User: The target is excinuclease ABC subunit B from Bacteroidales.

Target sequence: MKELSEIQINQFQLAVLLDEEERHFYNVVVESFIYCSQCRGFAGEGVEVESIYLDSLNDIRVEGCCRKCGGRVARLFEFGEKKEFQEKACRFRESIKQ

Starting nanobody, numbered sequentially like the target: QVQLVESGGGLVQAGGSLRLSCAASGFTFEILNMAWYRQAPGKEREWVAAIIVENDRTRYADSVKGRFTISRDNAKNTVYLQMNSLKPEDTAVYYCNVLVPITPDRLLQYWGQGTQVTVSA

Predicted starting complex, target first:
């Protein structure tokens, strides 16, 4: 079975992939609820997002730093579990070929 | 047993007010965020308002700013949505939503059954 490549995307591409409910969930989690091991708790002041990836399962991985302490953080958003998101992600991948 | 029970919906004339309530019970994990969403027929469910439990920081969709107020009662584990200056476009089923940490890296959303709000012209 052919494995999908991981691709780096920007904030605008992410916004196109997410529906309104998913965009709000993403924003709430990034603003307040990404775990920071250096803080030993949620990054309550939010995360400065540095990189966004559409991974091989069509999940979204976000990497950046905690705005409170500067510690490195990452969060996997399992949007690829939803059939509708999977279809959008596949169409997105086709749109950027060539 | 986890439950979210909305109440307070109904029929109201444009310009009127309603207050929605959502009582959360049975949660063994800390509730992080409480929110209201709404869904009109034929449309995607949209976010309306949210409150962060830790610090009571509130946020609102642009379409309801200045008209709706979200608040909560710590003792009752209840979130409210005060809706003033209601418009026909506010007609929807309103859903309560809570965000709960199963683990530090896994957050789950729970949804209520919804309460109908109908605003007549």
């Amino acid at each position: 079975m052919k494995e999908l490549s991981e691709i780096q995307i920007n904030q605008f591409q992410l916004a196109v992939l997410l529906d309104e409910e998913e965009r709000h969930f993403y924003n709430v989690v990034v603003e307040s609820f990404i775990y920071c091991s250096q803080c030993r708790g949620f990054a309550g002041e939010g995360v400065e997002v540095e990189s966004i990836y559409l991974d091989s399962l069509n999940d979204i991985r976000v990497e950046g730093c905690c705005r409170k302490c500067g510690g490195r953080v990452a969060r996997l958003f399992e949007f690829g579990e939803k059939k509708e998101f999977q279809e959008k992600a596949c169409r997105f991948r086709e749109s950027i070929k060539q | 047993q986890v439950q979210l029970v909305e109440s307070g919906g109904g029929l109201v004339q444009a310009g009127g007010s309603l207050r929605l309530s959502c009582a959360a019970s049975g949660f063994t994990f800390e509730i992080l965020n409480m929110a209201w969403y709404r869904q009109a027929p034929g449309k995607e469910r949209e976010w309306v308002a949210a409150i962060i439990v830790e610090n009571d920081r509130t946020r609102y969709a642009d379409s309801v700013k200045g008209r709706f107020t979200i608040s909560r009662d710590n003792a009752k584990n209840t979130v409210y949505l005060q809706m003033n200056s209601l418009k026909p476009e506010d007609t929807a089923v309103y859903y309560c939503n809570v965000l709960v940490p199963i683990t530090p890296d896994r957050l789950l959303q729970y949804w209520g059954q919804g309460t109908q709000v109908t605003v007549s012209a």

Advisor: All structures and effects described here are computed, not measured by experiment.

User: Does D105E give this binder better predicted affinity than the starting design has?

Advisor: No, about equal predicted affinity. Asp105, in the binder's CDR3, only grazes the target's Tyr35 and Arg75, and glutamate does the same. It keeps the negative charge and adds length, but the extra reach finds no firmer contact. Asp105 stays.

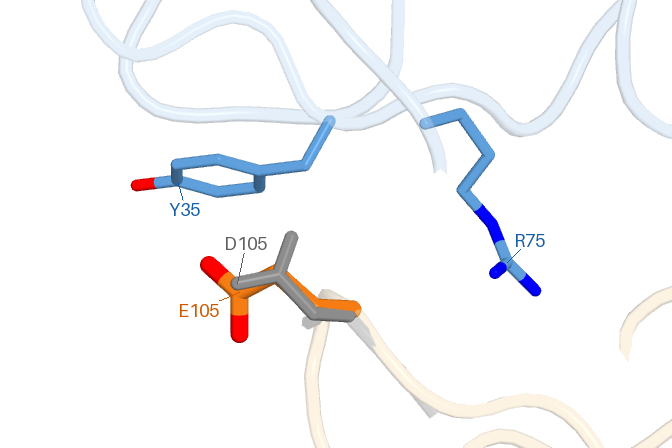
D105E near the target's Tyr35 and Arg75, with the old side chain gray, the new one orange and target residues blue. Throughout, dashed lines are the polar contacts of just the one model drawn; some don't hold up in repeat predictions, and the text doesn't count them.

User: If L32V were made, would predicted binding suffer?

Advisor: Yes, it is predicted to suffer. Leu32, in the binder's CDR1, rests against the target's Phe33 and Phe42, and with valine no reliable binding arrangement emerges. Valine is still hydrophobic, but probably too short to reach both rings.

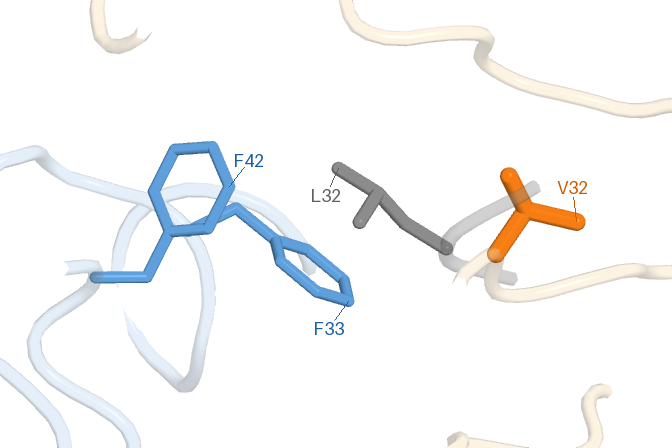
L32V laid onto the earlier design's pose, with the target's Phe33 and Phe42.

User: For L32T, which way does predicted binding move?

Advisor: Downward: modelled binding deteriorates, and the binder's placement is again uncertain. Threonine is as short as valine and brings a hydroxyl to the target's two phenylalanines. Both mutations branch close to the backbone, which suggests that leucine's reach and shape matter. Leu32 is kept.

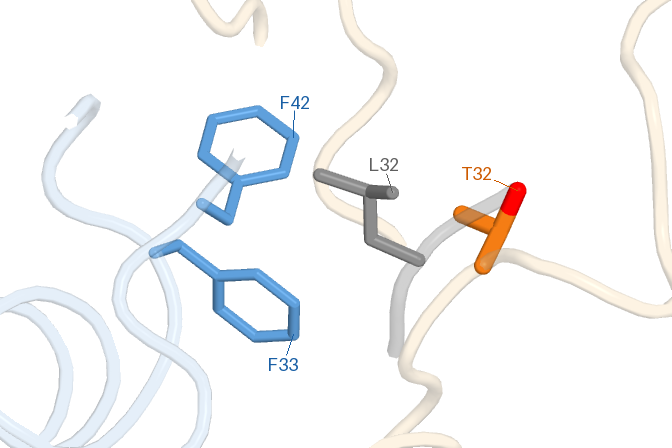
L32T laid onto the earlier design's pose, with the target's Phe33 and Phe42.

User: Does L99W improve the predicted affinity?

Advisor: No, predicted affinity is poorer. The binder's Leu99, in CDR3, sits against the target's Phe25 and Phe33. The tryptophan candidate has no dependable pose, perhaps because its double ring needs more room than these aromatic neighbors allow.

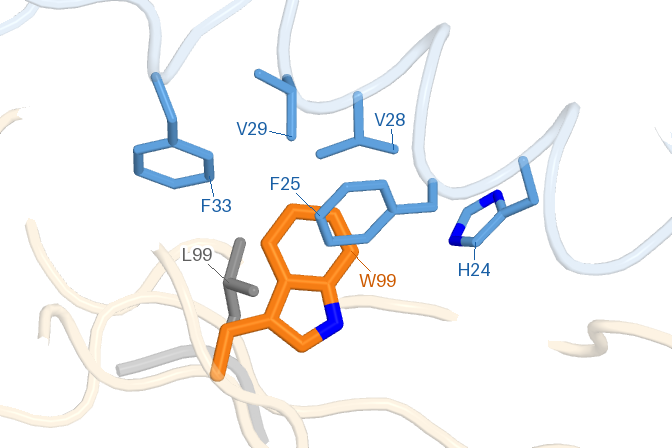
L99W with the target's His24, Phe25, Val28, Val29 and Phe33.

User: Would L107M hurt binding in the predictions?

Advisor: Yes, binding is expected to suffer. Leu107, in the binder's CDR3, lies against the target's Val29 and Phe42, whereas methionine leaves the complex poorly defined. Its flexible, unbranched chain may fill this hydrophobic spot less snugly. The starting design remains the best so far.

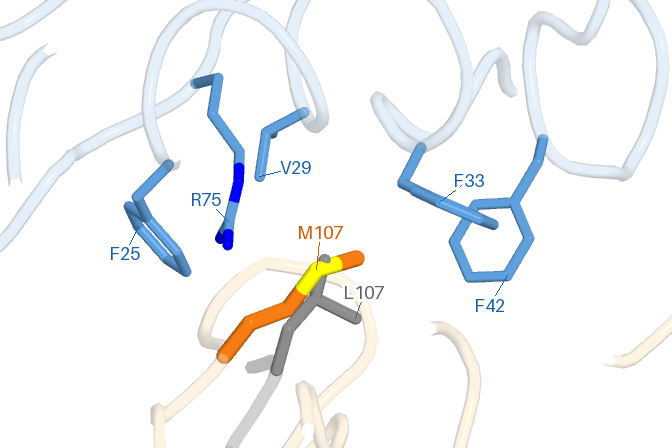
L107M with the target's Phe25, Val29, Phe33, Phe42 and Arg75.

User: What is the direction of any predicted change with Q109F?

Advisor: Upward: predicted binding improves greatly. Gln109, in the binder's CDR3, touches the target's Phe25. Phenylalanine keeps that contact and adds His24 and Val28 on the same helical stretch. A broad nonpolar ring probably suits this surface better than a polar amide does.

The binder also shifts. In its framework, Tyr37 now meets the target's His24, Glu44 forms a salt bridge with the target's Arg23, and Arg45 makes a backbone hydrogen bond with the target's Glu20. The binder's Trp47 gives up its packing and hydrogen bond with His24, and its Arg57 loses a hydrogen bond to the target's Ser32. The gain may therefore reflect the new seating as well as the ring itself. This candidate becomes the best design so far.

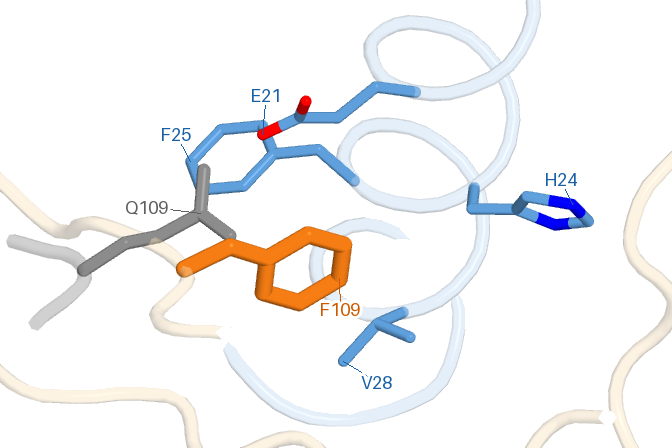
Q109F with the target's Glu21, His24, Phe25 and Val28.

User: Does adding R57K give better predicted affinity than the best design so far has?

Advisor: No, the modelled affinity is about equal. In the shifted pose, the binder's CDR2 residue Arg57 forms a salt bridge with the target's Glu45 and a hydrogen bond to the backbone of its Gly44. Lysine keeps the positive charge and the bridge but drops the hydrogen bond, which seems to contribute little. Arg57 is retained.

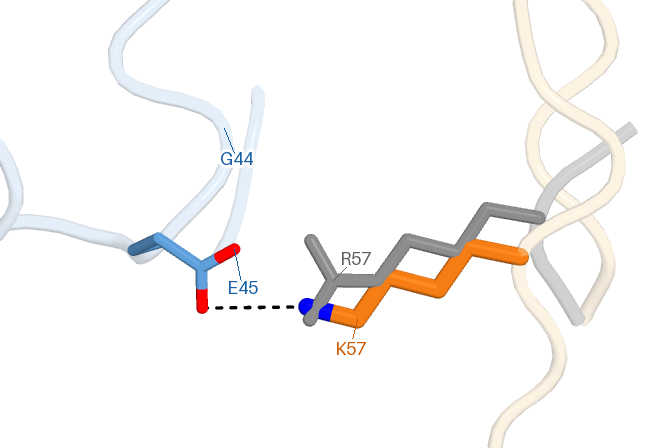
R57K with the target's Gly44 and Glu45.

User: If F109G were made, would modelled binding suffer?

Advisor: Yes, it is predicted to suffer badly. Glycine removes the ring that covers the target's His24, Phe25 and Val28, and no convincing pose is found. The lost packing is the likely cause, though a looser backbone could contribute.

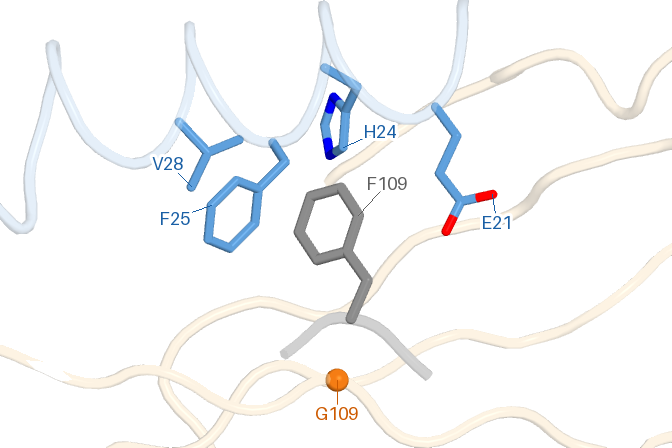
F109G with the target's Glu21, His24, Phe25 and Val28.

User: For L107F, which way does predicted binding go?

Advisor: Downward: computed binding deteriorates sharply. In the best design so far, the binder's Leu107 nestles against the target's Phe25 and Arg75. With phenylalanine, the binder has no settled placement. A rigid ring may be too bulky here, even though one is favored at nearby position 109.

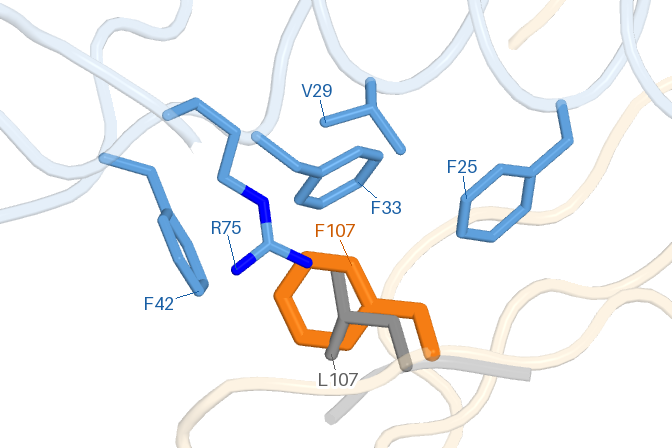
L107F with the target's Phe25, Val29, Phe33, Phe42 and Arg75.

User: Is F109K predicted to give better affinity?

Advisor: No, predicted affinity is far poorer, and the pose becomes unreliable. Lysine replaces a flat ring with a flexible, charged chain beside the target's His24, Phe25 and Val28. Taken with glutamine and glycine, this suggests the patch favors a broad nonpolar face, and length alone is not enough. Phe109 stays.

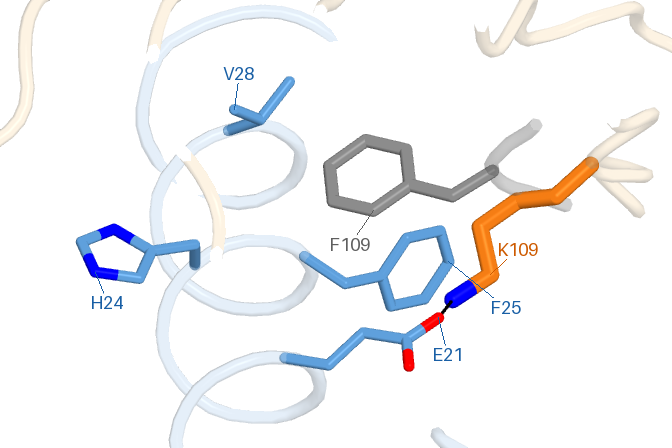
F109K with the target's Glu21, His24, Phe25 and Val28.

User: Would predicted binding suffer with P101E?

Advisor: No, it is actually predicted to improve. Pro101, in the binder's CDR3, has no consistent contact with the target, while glutamate leans on the target's Phe42. The binder's Pro104 also gains contact with Phe42 and a backbone hydrogen bond with the target's Arg75, although its Arg106 loses a salt bridge to the target's Glu81.

Glu101 makes no salt bridge with the target, so its charge is not an obvious explanation. Its carbon chain can lie against a ring, and removing proline may let the loop settle differently. The best design so far now carries Q109F + P101E.

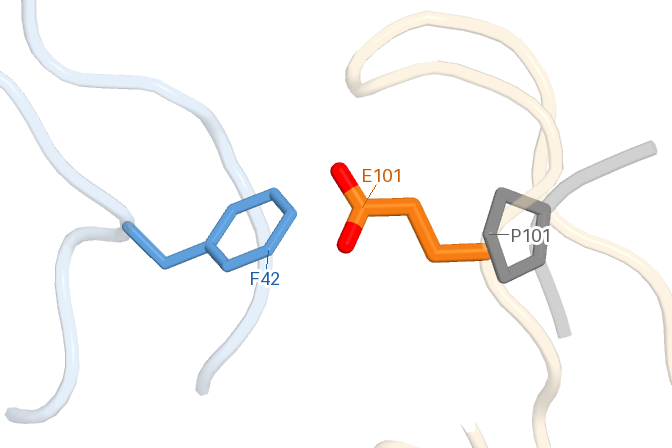
P101E with the target's Phe42.

User: In which direction does L99I move predicted binding?

Advisor: Downward: modelled binding falls steeply. The binder's Leu99 touches both Phe25 and Phe33 of the target, but isoleucine reaches only Phe25. The binder's Phe109 also loses the target's Val28, and its Arg45 loses a salt bridge with the target's Glu20. The two side chains are the same size, so moving the branch toward the backbone apparently disturbs the fit well beyond this position.

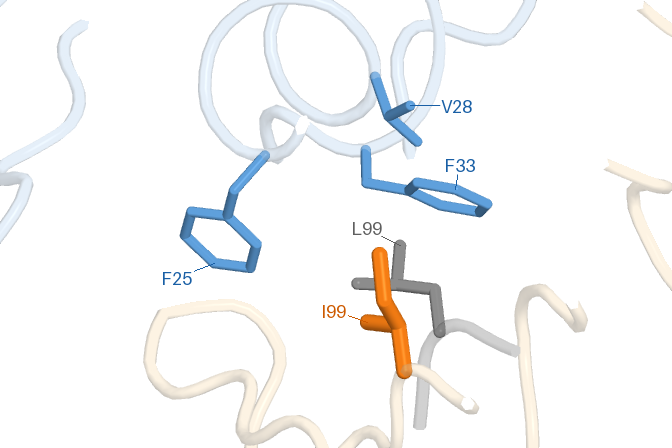
L99I with the target's Phe25, Val28 and Phe33.

User: Does L107I beat the best design so far in predicted affinity?

Advisor: No, predicted affinity is poorer. The binder's Leu107 now contacts the target's Phe25, Val29 and Arg75. Isoleucine keeps Phe25 and picks up Phe42 but loses the other two, while the binder's Pro104 comes off Phe42. As with methionine and phenylalanine, being hydrophobic seems insufficient without leucine's shape.

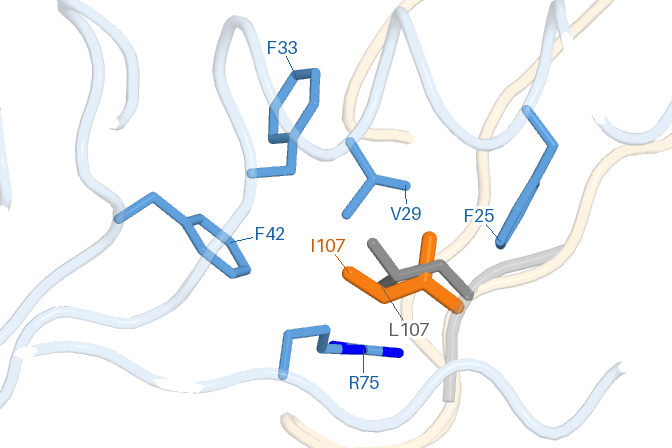
L107I with the target's Phe25, Val29, Phe33, Phe42 and Arg75.

User: If N33V were made, would binding be expected to suffer?

Advisor: Yes, predicted binding suffers heavily. Asn33, in the binder's CDR1, lies against the target's Phe33, and the valine candidate finds no trustworthy pose. A nonpolar side chain might seem a good partner for that ring, so the contacts don't explain the loss. Asparagine's flat amide may fit better or help shape the loop.

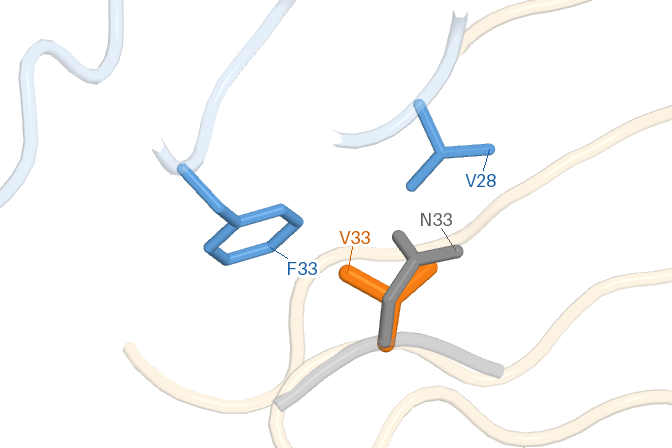
N33V laid onto the earlier design's pose, with the target's Val28 and Phe33.

User: For L99Q, what is the direction of any predicted change?

Advisor: Downward: computed binding is much weaker, with no well-defined complex. Glutamine would put a polar amide where leucine meets the target's Phe25 and Phe33. It probably sacrifices hydrophobic packing without finding hydrogen-bond partners in return.

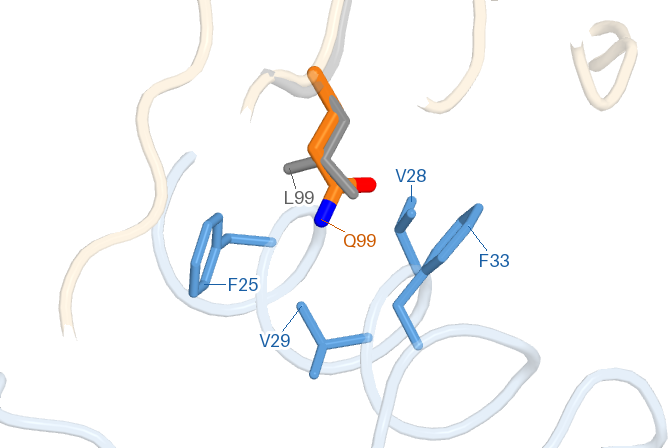
L99Q laid onto the earlier design's pose, with the target's Phe25, Val28, Val29 and Phe33.

User: Does D105G give better predicted affinity than the best design so far has?

Advisor: No, it is predicted to be about equal. The binder's Asp105 now has a backbone hydrogen bond with the target's Arg75, and glycine preserves it. The binder's Glu101 and Pro104 lose contact with the target's Phe42, and Pro104 loses its own bond to Arg75, yet without a clear cost. The acidic side chain thus seems dispensable, and those contacts may not fully explain the gain from P101E. Asp105 is kept.

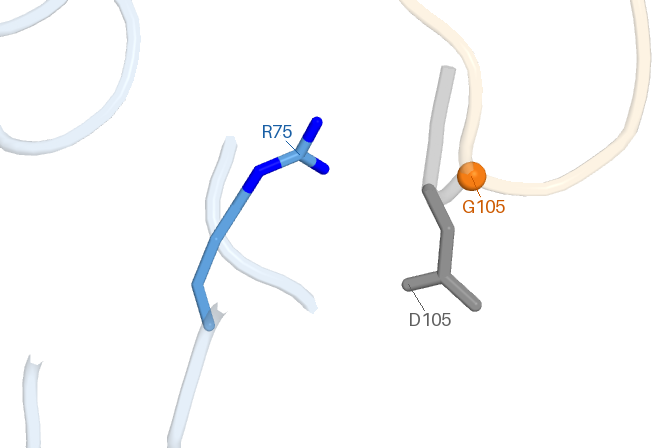
D105G with the target's Arg75.

User: With Q109F + P101E in place, would L99W make predicted binding suffer?

Advisor: Yes, it is predicted to suffer severely. Leucine's contacts with the target's Phe25 and Phe33 again give way to an uncertain pose. The other mutations apparently make no room for tryptophan, so Leu99 stays.

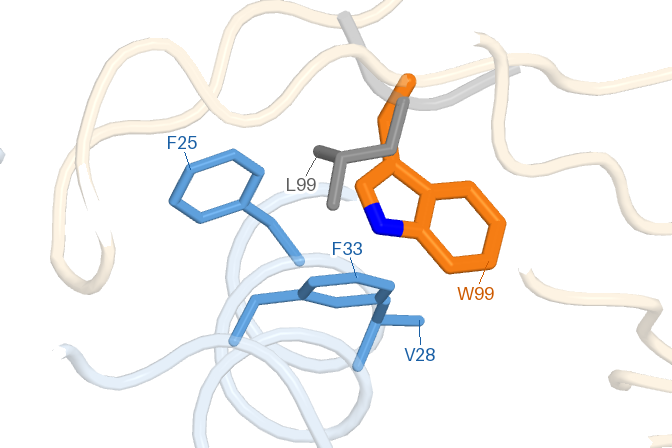
L99W laid onto the earlier design's pose, with the target's Phe25, Val28 and Phe33.

User: Which design is best overall, and what does this target want from a binder?

Advisor: The best is Q109F + P101E, with a confidently modelled interface and far better predicted binding than the starting design.

Final sequence: QVQLVESGGGLVQAGGSLRLSCAASGFTFEILNMAWYRQAPGKEREWVAAIIVENDRTRYADSVKGRFTISRDNAKNTVYLQMNSLKPEDTAVYYCNVLVEITPDRLLFYWGQGTQVTVSA

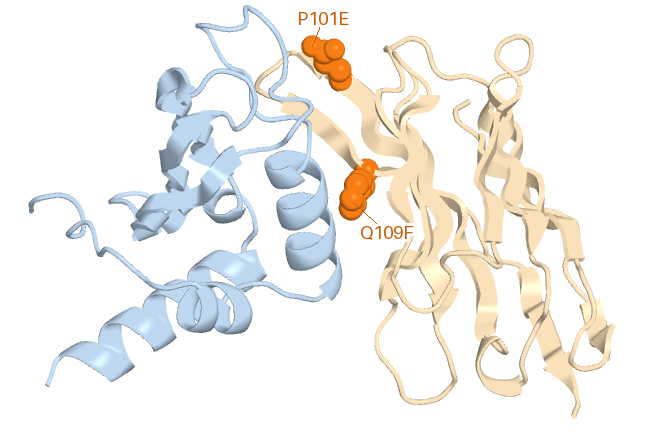
The final complex, with the target pale blue, the binder pale orange and the side chains that differ from the start as orange spheres.

The predictions favor closely fitted nonpolar side chains over the target's His24, Phe25, Val28, Val29, Phe33 and Phe42. On the binder, that means phenylalanine at 109, leucine at 99 and 107, and asparagine at 33. Leucine is also preferred at 32, though it is compared only in the starting design. Glutamate is favored over proline at 101, possibly through loop shape.

Around this core, the binder's framework meets the target's Glu20, Glu21, Arg23 and His24, but no mutation tests those contacts directly. The edges look more tolerant: position 57 accepts lysine or arginine, and 105 accepts glutamate or glycine, with no clear gain.

The predictions argue against shortening Leu32, putting valine at 33, or replacing Phe109 with a tiny, polar or charged residue. They also disfavor a polar residue at 99, and larger rings or different branching at 99 and 107, where even isoleucine is a poor substitute for leucine.